# Designing a nanobody against a Chitinimonas DUF192 protein

An arginine stands out among the leucines of this site on a DUF192 domain-containing protein from Chitinimonas, offering a positive charge on a largely nonpolar surface. The structures and changes in binding described here all come from computation, with nothing measured.

Target sequence: MRCHSAWSGAQRRIERVWLAETATERMQGLLGRPPLGENEAMLLKPCRLVHTLGMAYPLDLVFLDRHGRVRKLVQALRPARLAGCLAAQSTLELAAGRIAALGLVLGDVIELRPA

Starting nanobody: QVQLVESGGGLVQAGGSLRLSCAASGRTFSIIVIGWFRQAPGKEREIVGAILWIGGTTYYADSVRGRVTISRDYAQNTVYLQMNSLKPEDTAVYYCAAITEIKSDWVGDPDNYDYWGQGTQVTVSS

Predicted structure:
């Protein structure tokens, strides 16, 4: 997976974003990997549905449409859960609590840039 | 329009094993999750475990963890529940169910499941 950063206009929102684009990368997600750090995220693209079956810790989720606009936020999704957004084209996974810490709200536009 | 049919139930002695089958038909491409539930007399329906239709990741309830395995045969659109070390407390009607549209976030919530089989009885004698 290649490393990117996430931006809103001129403001860097997330320092390191790992892009999961292949079917294998998307199906694996965070399973079998170290938990995300505070300044890390994983973007699954395409992705409109996330599950936490097999996870041992909660995640924050940000569902983005084709323009990178936040369409749904899910804070601290516990293990054995499902979340989806029909309008989404990608989903950003973060450590639990990061949505609040970053002040992410519906309608924010998130853009990936190469690291 | 998904149909689910369970089979494989029956009478088994404590300590024994049993494999249940859930055959799915219809618009199976719409299935997100197949869950196995059970309902003992006088009790509420409870999740036993679940399998993600694509990718095959599984979840098991604590009450059965280590004793059950859920798997899928992609060629036959069939999900199996292998139960080992059966106890009299496992006596119940077992149902398979499908999520095709997410209604809540918990995979064990029966209201999340929009299609259900008719159930198959499992009786574990002491």
């Amino acid at each position: 997976m290649r490393c990117h950063s996430a931006w809103s206009g001129a403001q860097r929102r997330i320092e390191r974003v790992w892009l999961a684009e292949t079917a294998t990368e998307r199906m694996q997600g965070l399973l079998g990997r170290p938990p995300l750090g505070e300044n890390e995220a994983m973007l699954l693209k395409p992705c409109r549905l996330v599950h936490t079956l097999g996870m041992a810790y909660p995640l924050d989720l940000v569902f983005l449409d084709r323009h990178g606009r936040v369409r749904k936020l899910v804070q601290a999704l516990r293990p054995a859960r499902l979340a989806g957004c029909l309008a989404a084209q990608s989903t950003l996974e973060l450590a639990a609590g990061r949505i609040a810490a970053l002040g992410l709200v519906l309608g924010d536009v998130i853009e990936l840039r190469p690291a | 329009q998904v149909q689910l049919v369970e089979s494989g139930g029956g009478l088994v002695q404590a300590g024994g094993s049993l494999r249940l089958s859930c055959a799915a038909s219809g618009r199976t491409f719409s299935i997100i999750v197949i869950g196995w539930f059970r309902q003992a007399p006088g009790k509420e329906r409870e999740i036993v475990g679940a399998i993600l239709w694509i990718g095959g990741t599984t979840y098991y309830a604590d009450s059965v963890r280590g004793r059950v395995t859920i798997s899928r045969d992609y060629a036959q659109n069939t999900v199996y529940l292998q139960m080992n070390s059966l106890k009299p407390e496992d006596t119940a009607v077992y149902y398979c169910a499908a999520i095709t549209e997410i209604k809540s976030d918990w995979v064990g919530d029966p209201d999340n499941y929009d299609y259900w089989g008719q159930g198959t009885q499992v009786t574990v004698s002491s």

Numbering runs sequentially along each chain, without an antibody scheme. The nanobody's CDR1 lies against target L49 and L82, CDR2 against H51, L53 and A80, and CDR3 mainly along A80, R81 and L82. Each step edits the nanobody, starting from the best design so far.

## Step 1: G55->A

G55 in CDR2 only grazes target M27. On a first look, G55->A is predicted to hurt binding and is dropped. The new methyl rests against M27, so added contact is not enough. The loop may need glycine's backbone freedom.

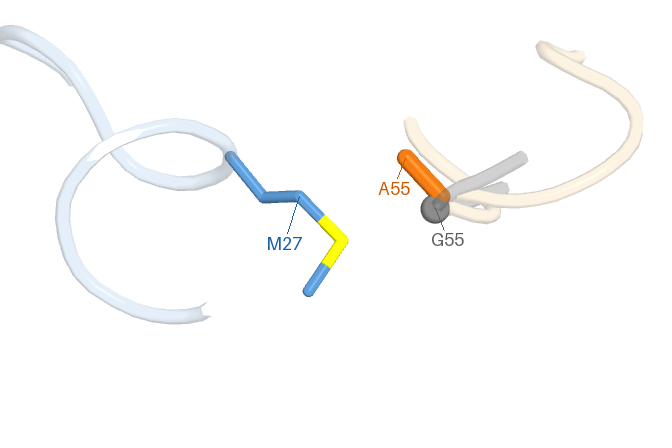
G55->A beside target M27, with the old side chain gray, the new one orange and target residues blue. Dashes in these pictures mark polar contacts in a single prediction; the text counts only contacts that most of the models share.

## Step 2: I32->Y + I54->L + G55->S

I32 in CDR1 leans on target L49, while I54 and G55 skim M27. Predicted recognition is far poorer in this variant, and no reliable pose emerges. A bulky tyrosine or the loss of glycine could be responsible, but the edits cannot be separated.

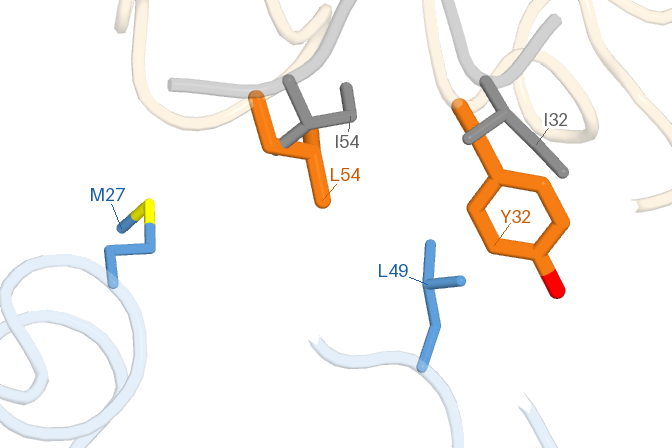
I32->Y and I54->L with target M27 and L49.

## Step 3: I99->V + D105->L + V107->L

In CDR3, I99 brushes target L82. D105 touches L77, forms a salt bridge with R81 and makes a backbone hydrogen bond to L82, while V107 touches A80 and bonds to its backbone. Together the edits strongly disfavor predicted binding, leaving no convincing complex. Changing both backbone-bonded residues may unsettle the loop.

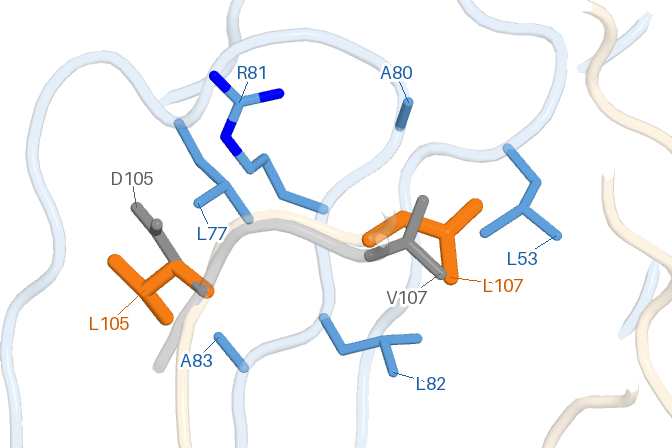
D105->L and V107->L near target L77, A80, R81 and L82.

## Step 4: W106->E

W106 in CDR3 lies against target R81. The variant seems, in the model, to bind much less strongly, and cannot be placed with confidence. Although glutamate complements arginine's charge, it probably cannot replace the broad aromatic face against which an arginine can stack.

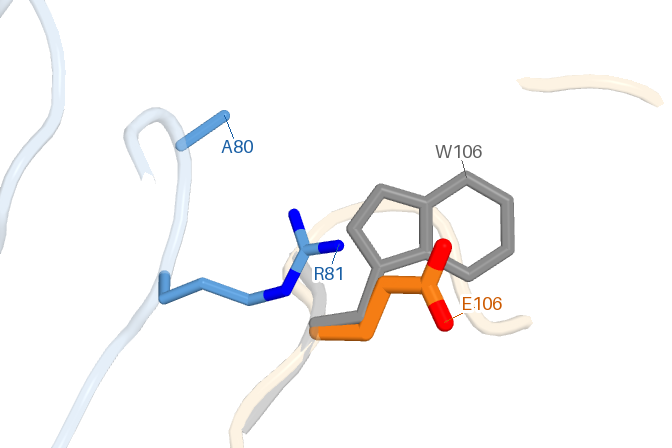
W106->E beside target A80 and R81.

## Step 5: T57->I + I102->L

T57 in CDR2 contacts target H51 and L53, and I102 in CDR3 contacts L49 and L82. The pair looks neutral for predicted binding and is not kept. I57 adds target L31, while L102 trades L49 for A83. Either both edits matter little or their effects cancel.

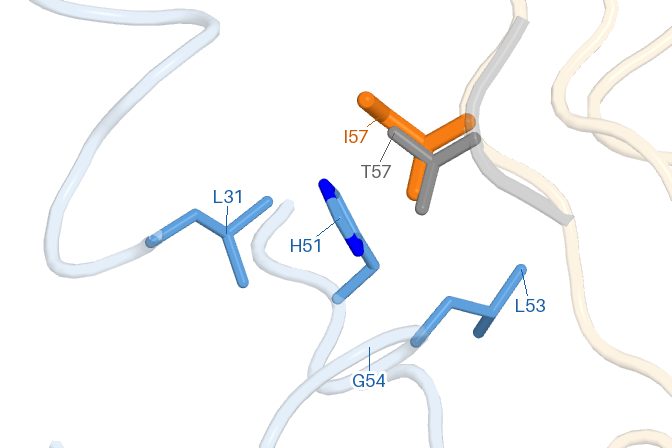
T57->I among target L31, H51 and L53.

## Step 6: I32->V + I99->V + I102->L

These isoleucines meet target L49 (I32), L82 lightly (I99), and both leucines (I102). Computed recognition is poorer than in the best design so far. V32 keeps L49, V99 has no lasting contact, and L102 again shifts toward A83. The combination may thin the packing over the two target leucines.

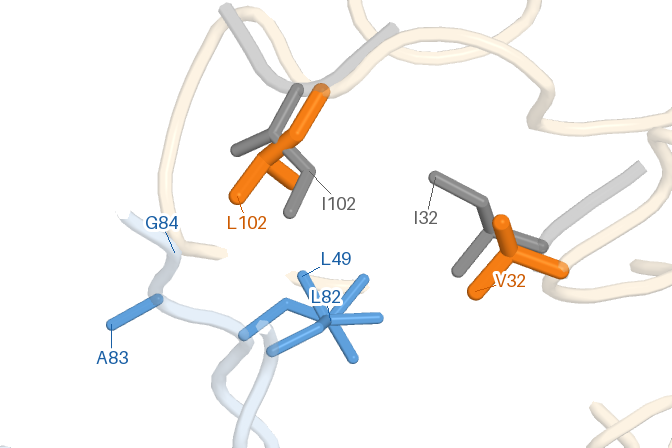
I102->L and I32->V around target L49, L82 and A83.

## Step 7: I32->E

I32 sits against target L49. Applied to the best design so far, I32->E disfavors predicted binding. Glutamate still reaches L49, and contact with target L53 passes from nanobody Y59 to V107. The likely cost is a charge placed against a leucine that cannot compensate it.

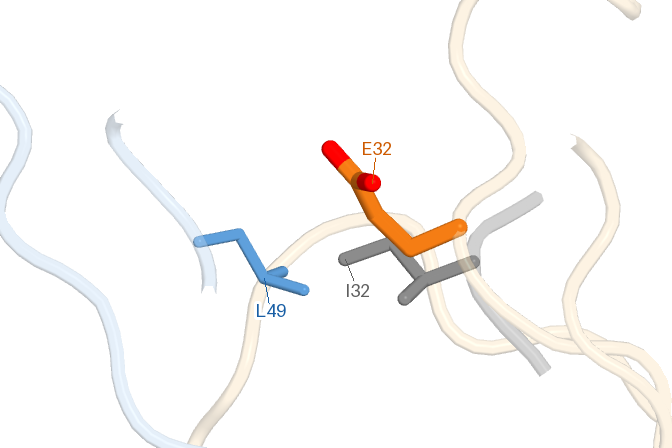
I32->E beside target L49.

## Step 8: L52->V + I102->V

L52 in CDR2 touches target H51, and I102 spans L49 and L82. This variant is expected to bind more strongly and becomes the best design so far. V52 meets both H51 and L53, while V102 keeps only L82. Nanobody I54 also settles onto target M27, and V107 onto L53. Shorter side chains may let the loops seat more closely, though neither edit is tested alone.

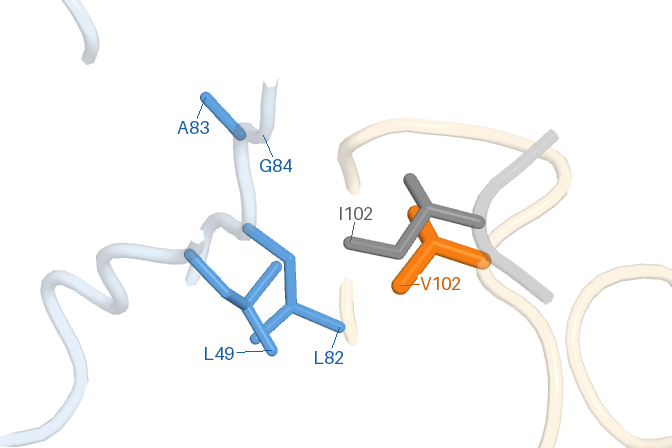
I102->V near target L49 and L82.

## Step 9: V52->L + T57->A + W106->Y

V52 and T57 each contact target H51 and L53, and W106 contacts R81. The prediction shows little change in binding, and the edits are set aside. L52 loses L53 and A57 loses H51, but Y106 covers both A80 and R81, and nanobody T58 gains a backbone hydrogen bond to target G54. Gains may offset losses, with tyrosine preserving the aromatic face.

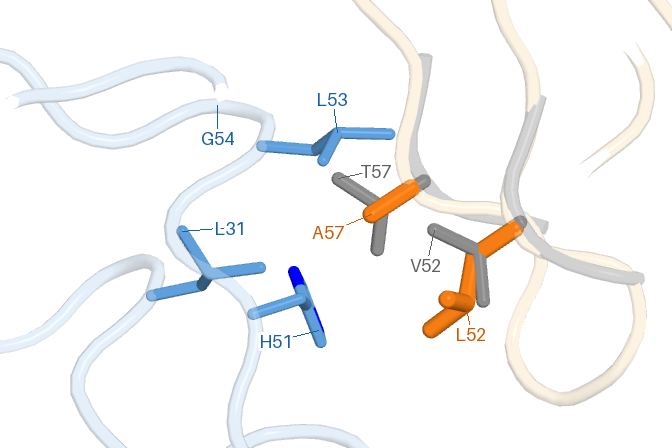
T57->A and V52->L near target H51, L53 and G54.

## Step 10: V52->N + V102->G + W106->D

V52 rests on target H51 and L53, V102 on L82, and W106 on R81. Modelled recognition is far poorer, with no dependable pose. Nonpolar surface disappears at all three places. Losing the aromatic at 106 could be enough, judging by step 4.

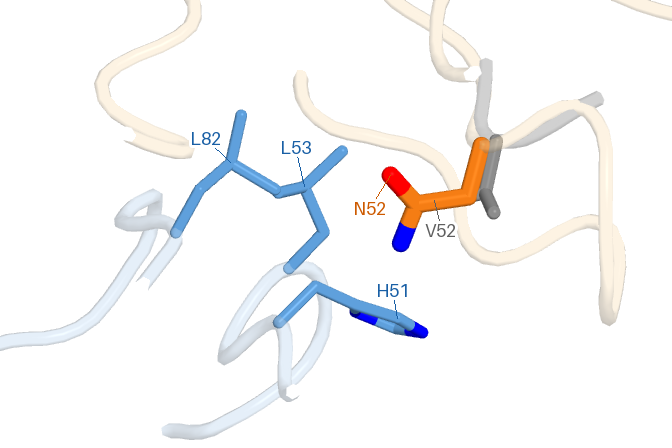
V52->N laid onto the earlier design's pose, with target H51, L53 and L82.

## Step 11: V33->A + N112->Y

V33 in CDR1 presses on target L82, which N112 in CDR3 only grazes. These edits disfavor predicted binding and are dropped. Neither new residue holds a contact, and nanobody V102 slides from L82 to A83 and G84 as I99 moves onto L82. The packing around that leucine appears to rearrange for the worse.

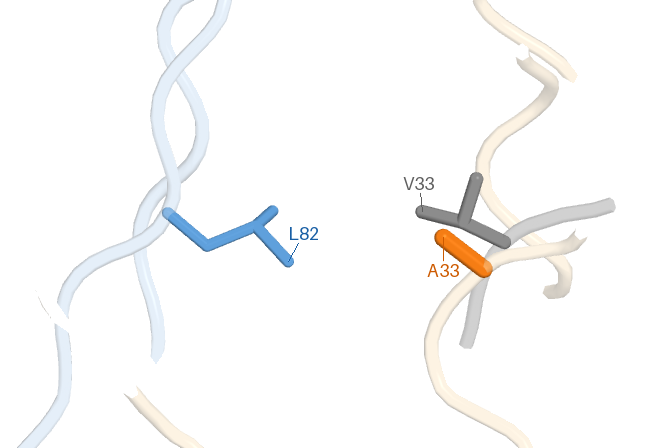
V33->A beside target L82.

## Step 12: D105->E

D105 now touches target R81, with a salt bridge to it and a backbone hydrogen bond to L82. The variant is predicted to bind more strongly and is carried forward. E105 keeps the backbone bond and the packing on R81 and reaches L77, but shows no salt bridge. Its extra methylene probably improves the fit enough to outweigh that loss.

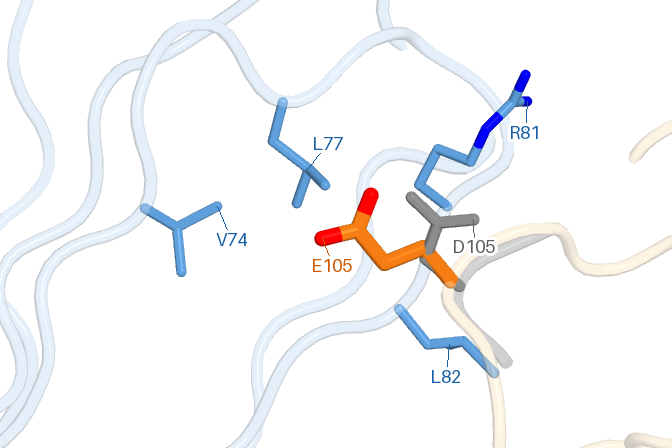
D105->E among target V74, L77, R81 and L82.

## Step 13: V52->P

V52 lies against target H51 and L53. The model suggests that V52->P hurts binding badly. Proline keeps both contacts, but nanobody T57 loses its hold on the same two residues. The constrained backbone probably distorts CDR2.

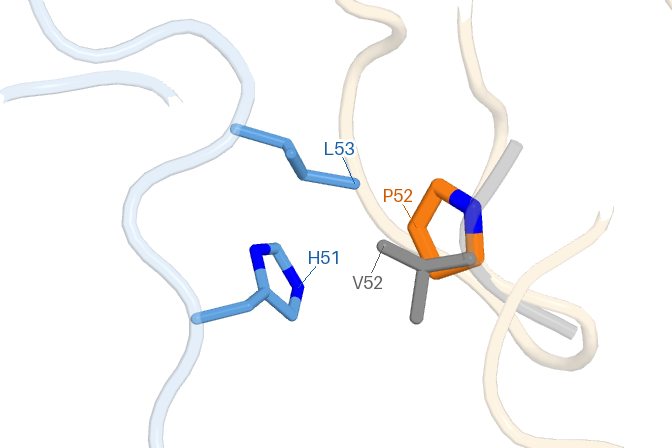
V52->P with target H51 and L53.

## Step 14: I54->K + T57->S + I99->L

I54 contacts target M27, T57 contacts H51 and L53, and I99 skims L82. Predicted recognition improves, making this the best design so far. K54 only grazes M27, S57 keeps just L53, L99 remains marginal, and nanobody V102 regains target L49. The contacts do not clearly explain the gain, and no single edit can be credited.

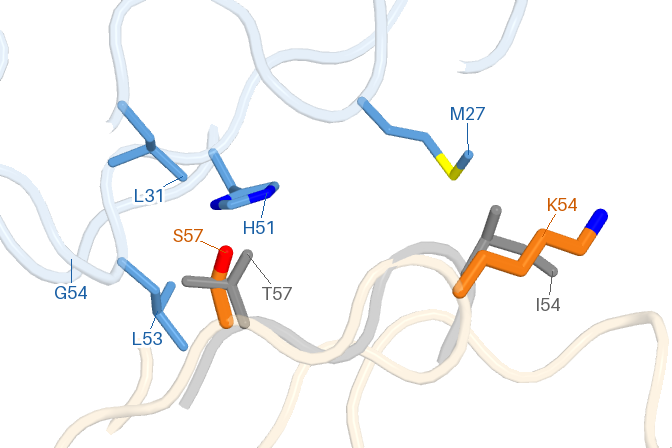
T57->S and I54->K near target M27, H51 and L53.

## Step 15: I32->E

I32 still rests on target L49. In this background, the edit strongly disfavors predicted binding. E32 stays against L49, while nanobody V52 loses target L53. As in step 7, a charge seems ill suited to this nonpolar spot.

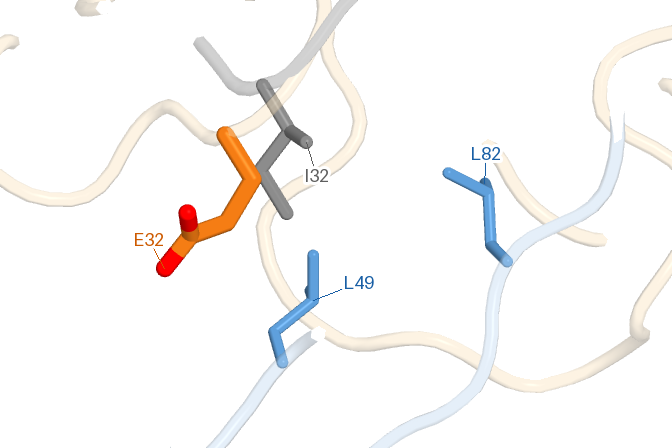
I32->E near target L49 and L82.

## Step 16: A50->G + Y59->K

In CDR2, A50 brushes target L53, and Y59 covers L53 and A80. The variant is expected to bind far less strongly, and no trustworthy pose is found. Lysine may be a poor substitute for the ring on this nonpolar patch, and glycine may loosen the strand.

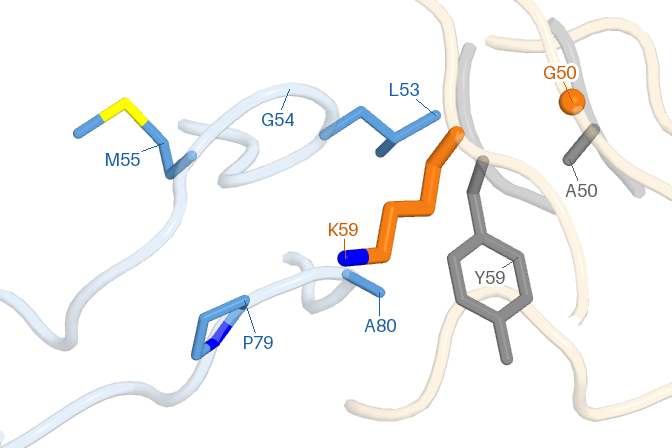
Y59->K and A50->G near target L53, P79 and A80.

## Step 17: V52->D + E105->V

V52 contacts target H51 and L53, while E105 lies along L77 and R81 and bonds to the L82 backbone. The pair is predicted to hurt binding severely. D52 gains a hydrogen bond to H51 but loses L53. V105 keeps the backbone bond but trades L77 and R81 for L82, which nanobody V102 leaves. The new hydrogen bond probably cannot repay a partly buried charge and the lost packing.

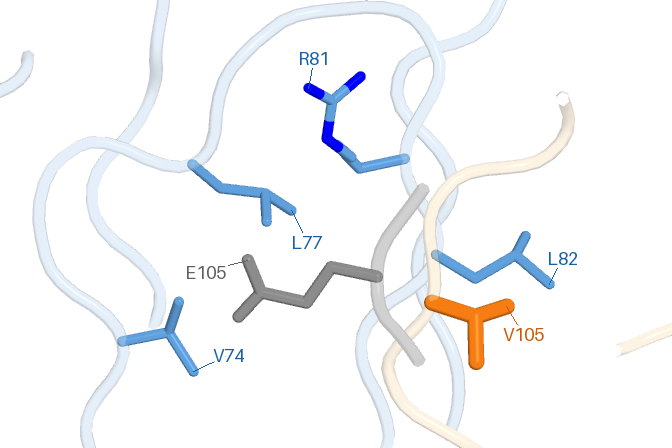
E105->V among target L77, R81 and L82.

## Step 18: S57->A

S57 touches target L53. Computed recognition about equals that of the best design so far, which stays in place. A57 keeps L53, and nanobody L99 moves onto target L82. The serine hydroxyl appears to contribute little.

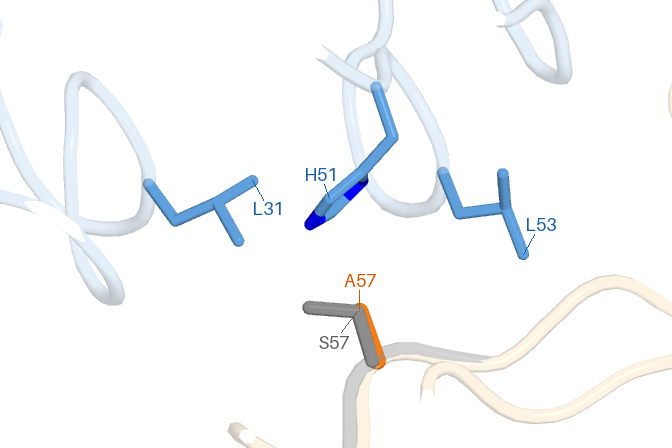
S57->A near target L31, H51 and L53.

## The resulting design

The best design overall comes from step 14 and carries L52->V + I54->K + T57->S + I99->L + I102->V + D105->E. Its predicted binding is far better than that of the starting nanobody, and its interface is modelled with confidence.

Final nanobody: QVQLVESGGGLVQAGGSLRLSCAASGRTFSIIVIGWFRQAPGKEREIVGAIVWKGGSTYYADSVRGRVTISRDYAQNTVYLQMNSLKPEDTAVYYCAALTEVKSEWVGDPDNYDYWGQGTQVTVSS

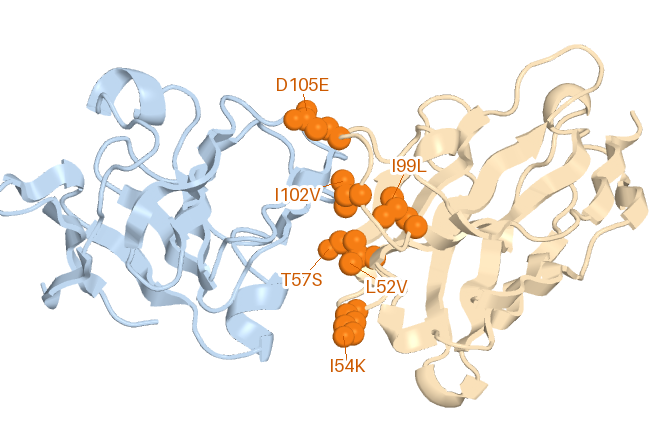
The final complex, with the target pale blue, the nanobody pale orange and the side chains that differ from the start as orange spheres.

## What this target wants

The predictions favor compact nonpolar side chains against the target's leucines: nanobody I32 on L49, V102 on L49 and L82, and V52 on H51 and L53, with Y59 covering L53 and A80. In CDR3, they favor retaining the backbone hydrogen bonds from E105 to target L82 and from V107 to A80. Near target R81, glutamate is preferred to aspartate at nanobody position 105, and an aromatic ring at 106. Position 57 appears tolerant, while 55 is best left as glycine.

They disfavor an acid at nanobody position 32 or 106 and proline at 52. Polar residues at 52 and lysine at 59 also fare badly, though only alongside other edits. Close packing and an undisturbed loop shape appear to matter more here than an extra charge or hydrogen bond.